The target is a metal-sensitive transcriptional regulator from a Chloroflexota bacterium.

Target sequence: MQVNVGTMLTAEARQDLLARLRRIEGQARGIQRMIEEERDCREVLNQLASVRVATQNVSRELVRGYLQGCLNRPDCVSDDMALNDLVDFIMRA

Starting minibinder sequence: SLKEAVAEAINIFFEALEETEDEAEDDEDEVEEFVKVLKKKVYKKKEEYEKEDDDGGYRVLILAKILLKLGERFAKEGDFSVTKVIQAFLNVFN

This is the structural model for those sequences.
Amino acid sequence: MQVNVGTMLTAEARQDLLARLRRIEGQARGIQRMIEEERDCREVLNQLASVRVATQNVSRELVRGYLQGCLNRPDCVSDDMALNDLVDFIMRA
Amino acid sequence: SLKEAVAEAINIFFEALEETEDEAEDDEDEVEEFVKVLKKKVYKKKEEYEKEDDDGGYRVLILAKILLKLGERFAKEGDFSVTKVIQAFLNVFN
Repeated sequence: MQVNVGTMLTAEARQDLLARLRRIEGQARGIQRMIEEERDCREVLNQLASVRVATQNVSRELVRGYLQGCLNRPDCVSDDMALNDLVDFIMRA
Repeated sequence: SLKEAVAEAINIFFEALEETEDEAEDDEDEVEEFVKVLKKKVYKKKEEYEKEDDDGGYRVLILAKILLKLGERFAKEGDFSVTKVIQAFLNVFN
């Protein structure tokens, strides 16, 4: 049995995750410009903290989408390895 | 519904906790006994699901297995508490 994140996510969940990642990409480019402009170190660190939070939110939404898809398929956790992976994902989120 | 399945899985967790409180003699035995009792209840739910062939039952079973694994992980790390297990579980559903 092949079980992966792509097969568990709805098209809507996938598009939302991609949109979030595009926003993060823009934030990262903004930080590059701040460094090039020699902006204050604290300003750069604050923006990096924002990226960290945004990345954590992507992780949580990814695990949520995977779990929701898994709960609609009786065979999703039919082996212990898949269950262990799911629990690992939950604990990291 | 998903909310009902989540509630039922949490109920199984607390039933195991209640049964353990009646039998445990110290804190270390209490956690180990709780995991045993919860595992037994999850297995019983699996048998019920297989017997009834109920679509709703598989969601409860999966959620209960997740709760069991979370409990085992926190117990193994020596960091077990009911609050931590339930918070980790609900963090993904809220």

All structures and changes in binding described here were predicted by computation, and none was measured.

## Trial 1: R59W

The starting design served as the first template, the best design so far, on which each trial was built and against which it was judged. R59W replaced the binder's Arg59, on helix 3, which hydrogen-bonded to the target's Asn72 and to the backbone of its Leu71.

The mutation was predicted to impair binding. The variant could not be placed on the target with confidence, so the tryptophan's contacts were unknown. A rigid double ring may have been too bulky for a spot that had held a slender, flexible side chain.

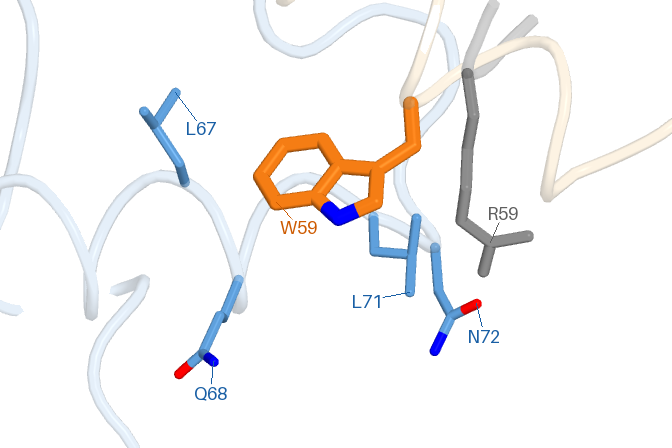
R59W with the old side chain in gray, the new one in orange, and the target's Leu67, Gln68, Leu71 and Asn72 in blue. Each close-up shows one of several predicted models, with close polar atoms joined by dashes; some don't hold up in repeat predictions, and the text doesn't count them.

## Trial 2: K69N

Lys69, on the binder's helix 3, lay against the target's Leu83 and Val87 and hydrogen-bonded to its Asn84. K69N put a shorter, neutral side chain there.

Predicted binding was weaker, and no reliable model of the complex emerged. Lysine can cover hydrophobic residues with its carbon chain while its tip reaches a polar partner. Asparagine was probably too short to do both.

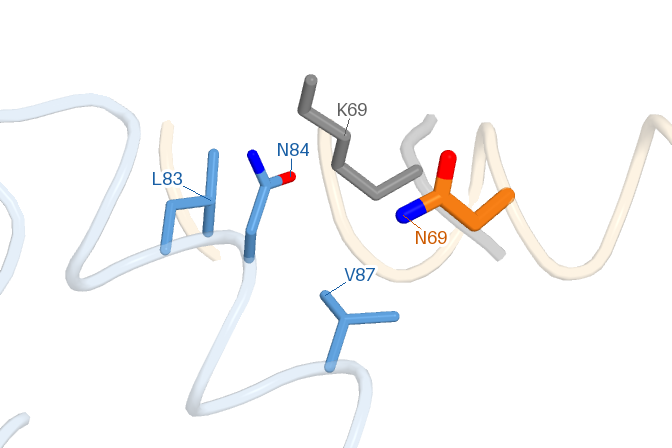
K69N laid onto the template's pose, with the target's Leu83, Asn84 and Val87.

## Trial 3: K65M

K65M exchanged another helix 3 lysine, one that packed against the target's Leu83, for an uncharged residue of similar length.

The variant ranked lower, and its position on the target was uncertain. Methionine should be able to pack against a leucine, so the original contact did not explain the result. The positive charge may have mattered, given the target's nearby Asp80.

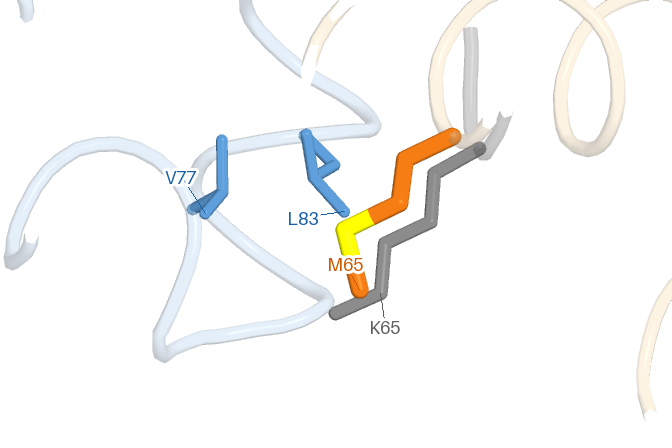
K65M beside the target's Val77 and Leu83.

## Trial 4: Y58L, I66Y, F74I, N91W

On the binder's helix 3, Tyr58 hydrogen-bonded to the backbone of the target's Leu71 and rested on the target stretch from Leu71 to Pro74. The binder's Ile66 packed against the target's Leu86 and Ile90, and its Phe74 against the target's Met91. Asn91, on helix 4, only grazed the target's Arg60, Arg64 and Ala93.

Together, Y58L, I66Y, F74I and N91W decreased predicted affinity and left no dependable binding mode. Leucine lacks tyrosine's hydroxyl, and a tyrosine at binder position 66 could have crowded a hydrophobic patch, but no single mutation could be blamed.

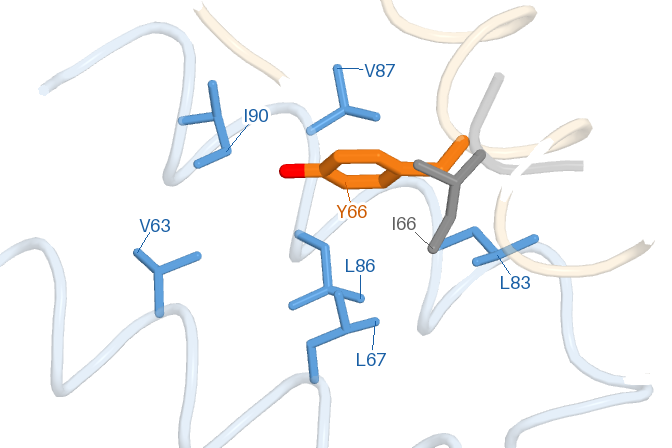
I66Y among the target's Val63, Leu67, Leu83, Leu86, Val87 and Ile90.

## Trial 5: K69D

K69D reversed the charge of the binder's Lys69, which spanned the target's Leu83, Asn84 and Val87.

This was predicted to be harmful, and the model gave no trustworthy contacts. Aspartate might have been repelled by the target's Asp88. Since neutral asparagine had also ranked lower, however, the simpler inference was that this position needed lysine's reach, its positive tip, or both.

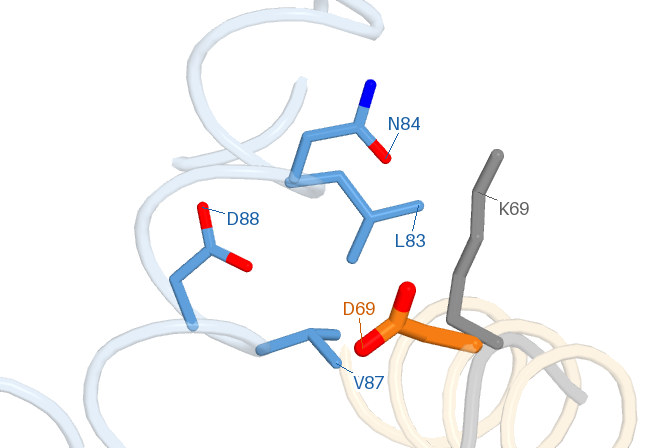
K69D laid onto the template's pose, with the target's Leu83, Asn84, Val87 and Asp88.

## Trial 6: R59Q, K65F, I66M, F93M

On the binder's helix 3, Arg59 hydrogen-bonded to the target's Leu71 and Asn72, Lys65 touched the target's Leu83, and Ile66 met the target's Leu86 and Ile90. On helix 4, Phe93 leaned on the target's Leu67.

The combination of R59Q, K65F, I66M and F93M ranked lower, with no convincing placement on the target. Like K65M, it removed the charge at binder position 65. That was one plausible cause, although the other mutations could have contributed.

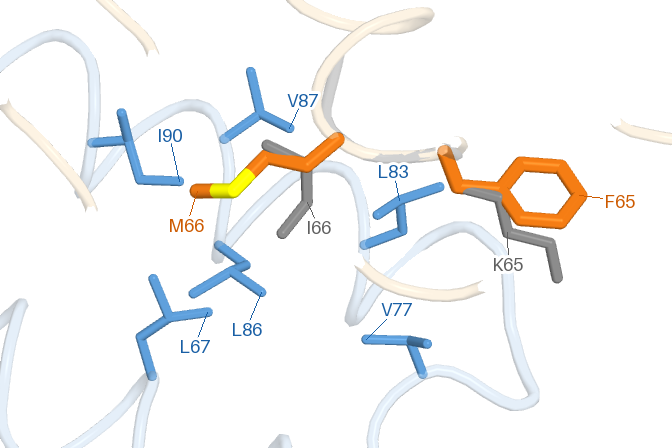
I66M and K65F laid onto the template's pose, with the target's Leu67, Val77, Leu83, Leu86, Val87 and Ile90.

## Trial 7: L70F

The binder's Leu70, on helix 3, sat against a hydrophobic cluster formed by the target's Val87, Ile90 and Met91. L70F kept the position nonpolar but enlarged it.

Predicted affinity decreased, and the arrangement of the complex became doubtful. Shape probably mattered as much as hydrophobicity here, with a flat ring unable to fit where the branched leucine had.

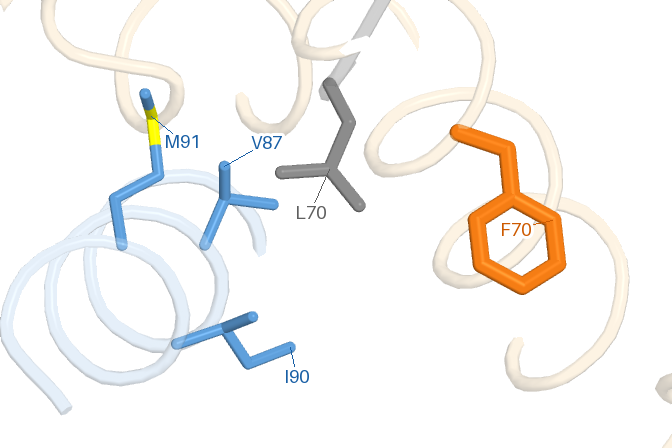
L70F laid onto the template's pose, with the target's Val87, Ile90 and Met91.

## Trial 8: R59K, I66Y, L70S, A88G

The binder's Arg59 hydrogen-bonded to the target's Leu71 and Asn72, while its Ile66 and Leu70 together covered the target's Leu86, Val87, Ile90 and Met91. Ala88, on binder helix 4, just brushed the target's Ile90.

Making R59K, I66Y, L70S and A88G at once was predicted to impair binding, and the new contacts could not be established. Serine would leave hydrophobic surface uncovered, tyrosine could crowd it, and glycine tends to loosen a helix. The trial did not distinguish among these possibilities.

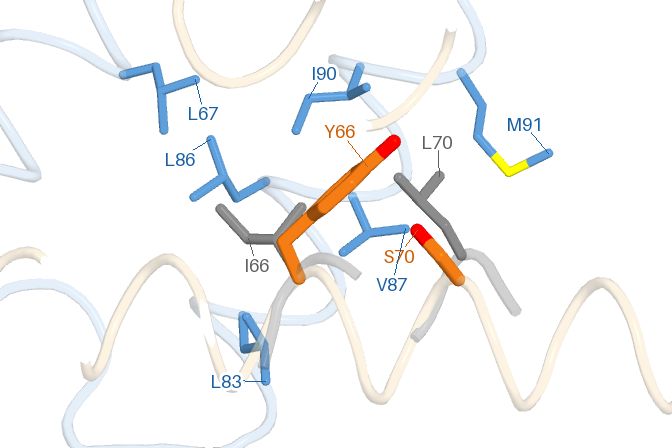
I66Y and L70S laid onto the template's pose, with the target's Leu67, Leu83, Leu86, Val87, Ile90 and Met91.

## Trial 9: F93L

Phe93, at the end of the binder's helix 4, packed against the target's Leu67. F93L replaced its ring with a smaller aliphatic group.

Predicted binding was much stronger, and this variant became the template. Leu93 packed against the same target leucine, so a new partner did not account for the gain. The smaller side chain may have let helix 4 settle more comfortably onto the target.

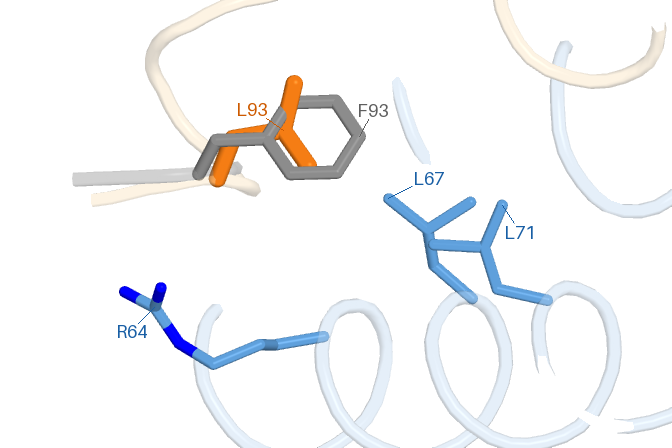
F93L beside the target's Arg64, Leu67 and Leu71.

## Trial 10: Y58L, R59I, L61I, N91E

In the new template, the binder's Tyr58 and Arg59 both packed against the target's Leu71 and hydrogen-bonded to its backbone. Tyr58 also reached the target's Pro74, and Arg59 the target's Asn72. The binder's Leu61, also on helix 3, touched the target's Val77, and its Asn91 lay against the target's Arg60.

With Y58L, R59I, L61I and N91E, the design ranked far lower and had no well-defined orientation on the target. Neither leucine nor isoleucine can form side-chain hydrogen bonds, so losing the polar grip on the target's Leu71 backbone was a likely contributor, though it was not tested separately.

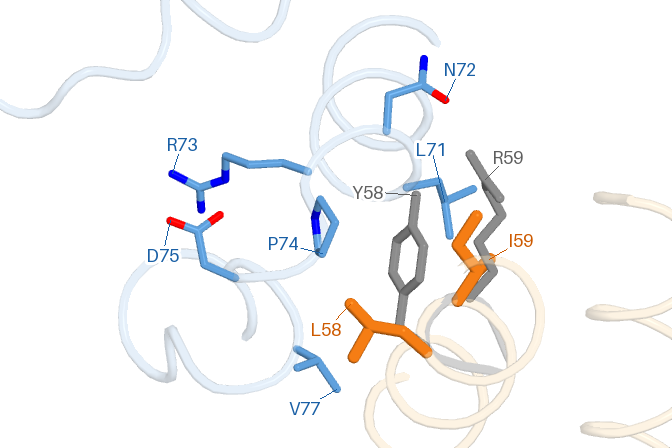
Y58L and R59I laid onto the template's pose, with the target's Leu71, Asn72, Arg73, Pro74, Asp75 and Val77.

## Trial 11: F89L

F89L altered a residue on the binder's helix 4 that made no consistent contact with the target.

The mutation was predicted to improve binding and was carried forward in the template. Leu89 only skimmed the target's Leu67 and Ile90, but the binder's Val92 gained packing against the target's Arg64. The benefit may therefore have been indirect, with a less bulky side chain adjusting how helix 4 sat.

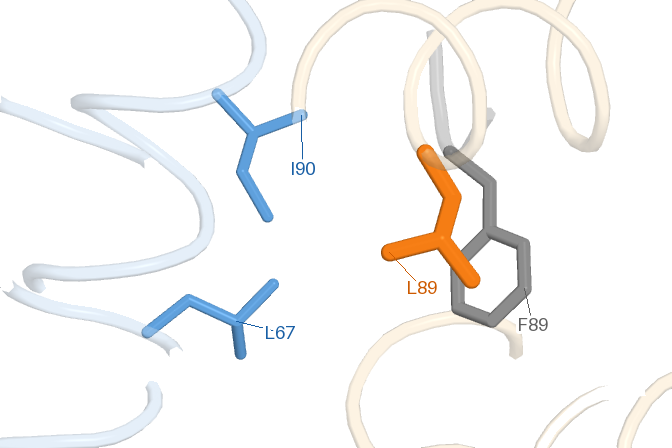
F89L near the target's Leu67 and Ile90.

## Trial 12: V92I

Val92, on the binder's helix 4, packed against the target's Val63, Arg64 and Ile90. V92I enlarged it by one carbon.

Predicted affinity decreased. Ile92 kept the same partners, while the binder's Ile66 gained contact with the target's Leu86 and its Leu70 lost contact with the target's Ile90. In this template, the added bulk may have nudged helix 3 into a less favorable fit.

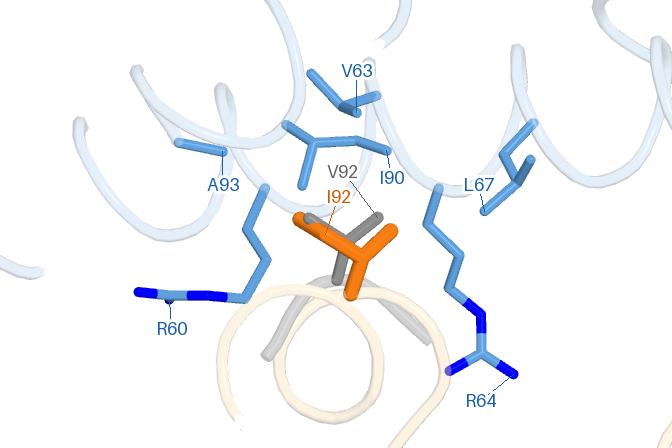
V92I among the target's Arg60, Val63, Arg64, Leu67, Ile90 and Ala93.

## Trial 13: R59Q

R59Q was next made by itself. In the current template, the binder's Arg59 packed against the target's Leu71 and hydrogen-bonded to its backbone.

The change was predicted to be harmless, ranking about level with the template, which stayed as it was. Gln59 preserved both interactions. This suggested that the position needed a flexible hydrogen-bond donor more than a positive charge, consistent with the lower rank of bulky tryptophan.

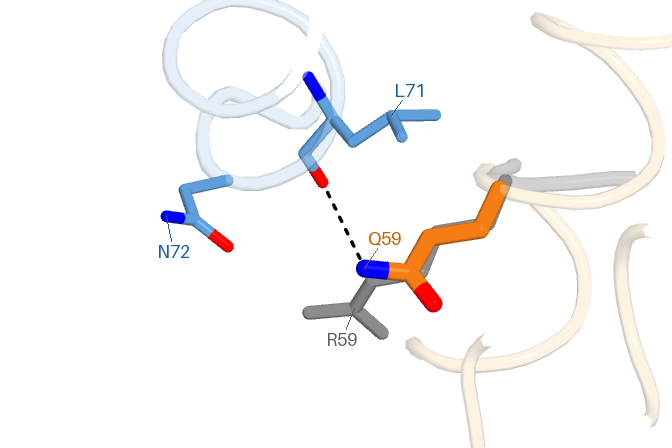
R59Q beside the target's Leu71 and Asn72.

## Trial 14: V60T

The binder's Val60 lay on helix 3 but had no lasting contact with the target. V60T swapped one of its methyl groups for a hydroxyl.

Predicted binding was essentially unchanged, and the mutation was not kept. Thr60 also stayed clear of the target. A replacement of similar shape outside the interface presumably had little to disturb.

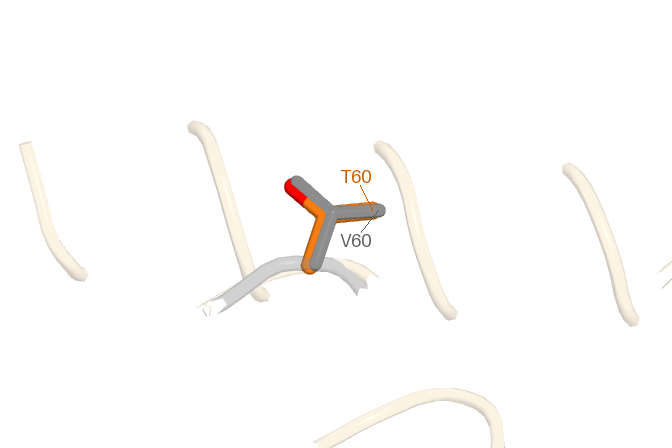
V60T, with no target residue close enough to be drawn.

## Trial 15: K46M, R59Q, E77M, V92I

Lys46, on the binder's helix 2, made no regular target contact, and Glu77, on helix 3, only glanced off the target's Met91. The binder's Arg59 held the target's Leu71, and its Val92 sat against the target's Val63, Arg64 and Ile90.

K46M, R59Q, E77M and V92I together increased predicted affinity, and all four entered the template. The binder's Met46 packed against the target's Val77, and its Met77 against the target's Met91. Gln59 kept its hold on the target's Leu71, Ile92 additionally reached the target's Arg60, and the binder's Lys65 formed a salt bridge with the target's Asp80.

Since R59Q alone had been neutral and V92I alone unfavorable, the methionines were the likeliest source of the gain, perhaps by extending hydrophobic coverage at both edges of the interface. Neither was tested alone, however, and Ile92 may have behaved differently in their company.

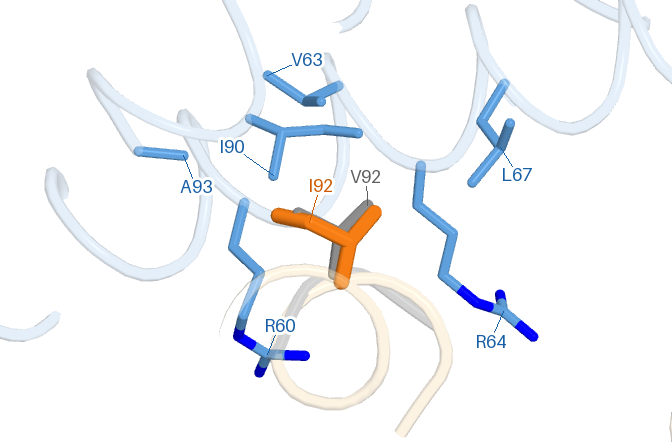
V92I as made in this combination, with the target's Arg60, Val63, Arg64, Leu67, Ile90 and Ala93.

## Trial 16: Y58E, L70F, I92F, N94K

The binder's Tyr58 hydrogen-bonded to the backbone of the target's Leu71 and packed against the target's Leu71, Arg73 and Pro74. The binder's Leu70 met the target's Val87, Ile90 and Met91, and its Ile92 met the target's Arg60, Val63, Arg64 and Ile90. Asn94, in the binder's terminal loop, lightly touched the target's Arg64.

Y58E, L70F, I92F and N94K were jointly predicted to be very harmful, and the variant could not be reliably positioned. L70F had already ranked lower alone. A second new ring near the target's Ile90 could have worsened the crowding, and losing the tyrosine may have added to the cost.

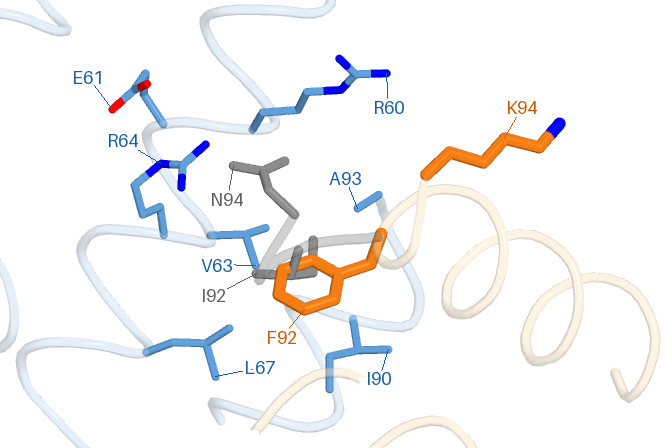
I92F and N94K with the target's Arg60, Glu61, Val63, Arg64, Leu67, Ile90 and Ala93.

## Trial 17: Y58F, L70V, M77E, L89A

The binder's Tyr58 held the target's Leu71 backbone and lay on the target's Leu71, Arg73 and Pro74. The binder's Leu70 covered the target's Val87, Ile90 and Met91, with its Met77 also on that methionine. Its Leu89 made marginal contact with the target's Leu67 and Ile90.

After Y58F, L70V, M77E and L89A, predicted binding was far weaker, and no credible complex was obtained. The set removed the tyrosine hydroxyl, shrank two hydrophobic side chains and put a charge back beside the target's Met91. Any of these could have contributed.

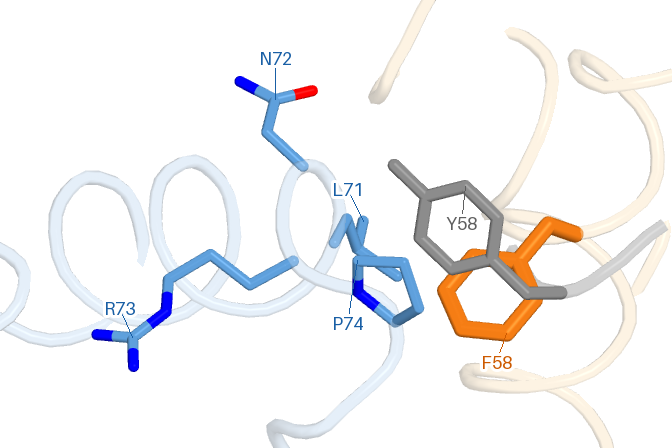
Y58F beside the target's Leu71, Asn72, Arg73 and Pro74.

## The overall best design

The best design came from trial 15 and carried K46M, R59Q, E77M, F89L, V92I and F93L. It ranked far higher than the starting design, and its interface was predicted with confidence.

Final sequence: SLKEAVAEAINIFFEALEETEDEAEDDEDEVEEFVKVLKKKVYKKMEEYEKEDDDGGYQVLILAKILLKLGERFAKMGDFSVTKVIQALLNILN

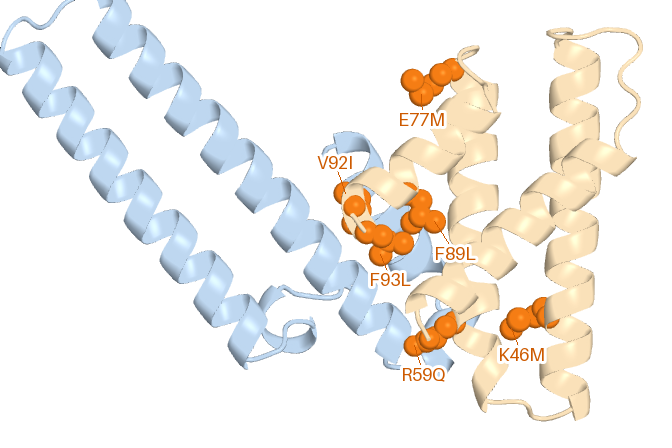
The final complex, with the target in pale blue, the binder in pale orange, and side chains that differ from the start as orange spheres.

## What the predictions favor

The predictions favored a mostly hydrophobic interface carried by binder helix 3 and the end of helix 4. At one end, binder positions 58 and 59 hydrogen-bonded to the target's Leu71 backbone. Arginine or glutamine suited 59, and tryptophan did not. Tyrosine was the safest choice at 58, although it was only replaced in combinations. Nearby, the binder's Leu61, Ile62, Leu63 and Met46 covered the target's Leu71 and Val77 between them.

Along the middle, long, positively charged binder side chains appeared best. Lys65 and Lys69 lay across the target's Leu83 and reached its Asp80 and Asn84, respectively, while the binder's Arg73, never varied, paired with the target's Asp88. Methionine at binder position 65 and short polar or acidic residues at 69 weakened predicted binding.

The target's Leu83, Val87, Ile90 and Met91 were served by the binder's nonpolar Ile66, Leu70, Phe74 and Met77, with leucine preferred over phenylalanine at 70. On helix 4, leucine also ranked above phenylalanine at 89 and especially at 93, against the target's Leu67. Binder position 92 took valine or, depending on the other mutations, isoleucine. Overall, the predictions favored well-fitted aliphatic side chains on these hydrophobic patches, and argued against adding aromatic bulk there or removing the polar groups that anchored their edges.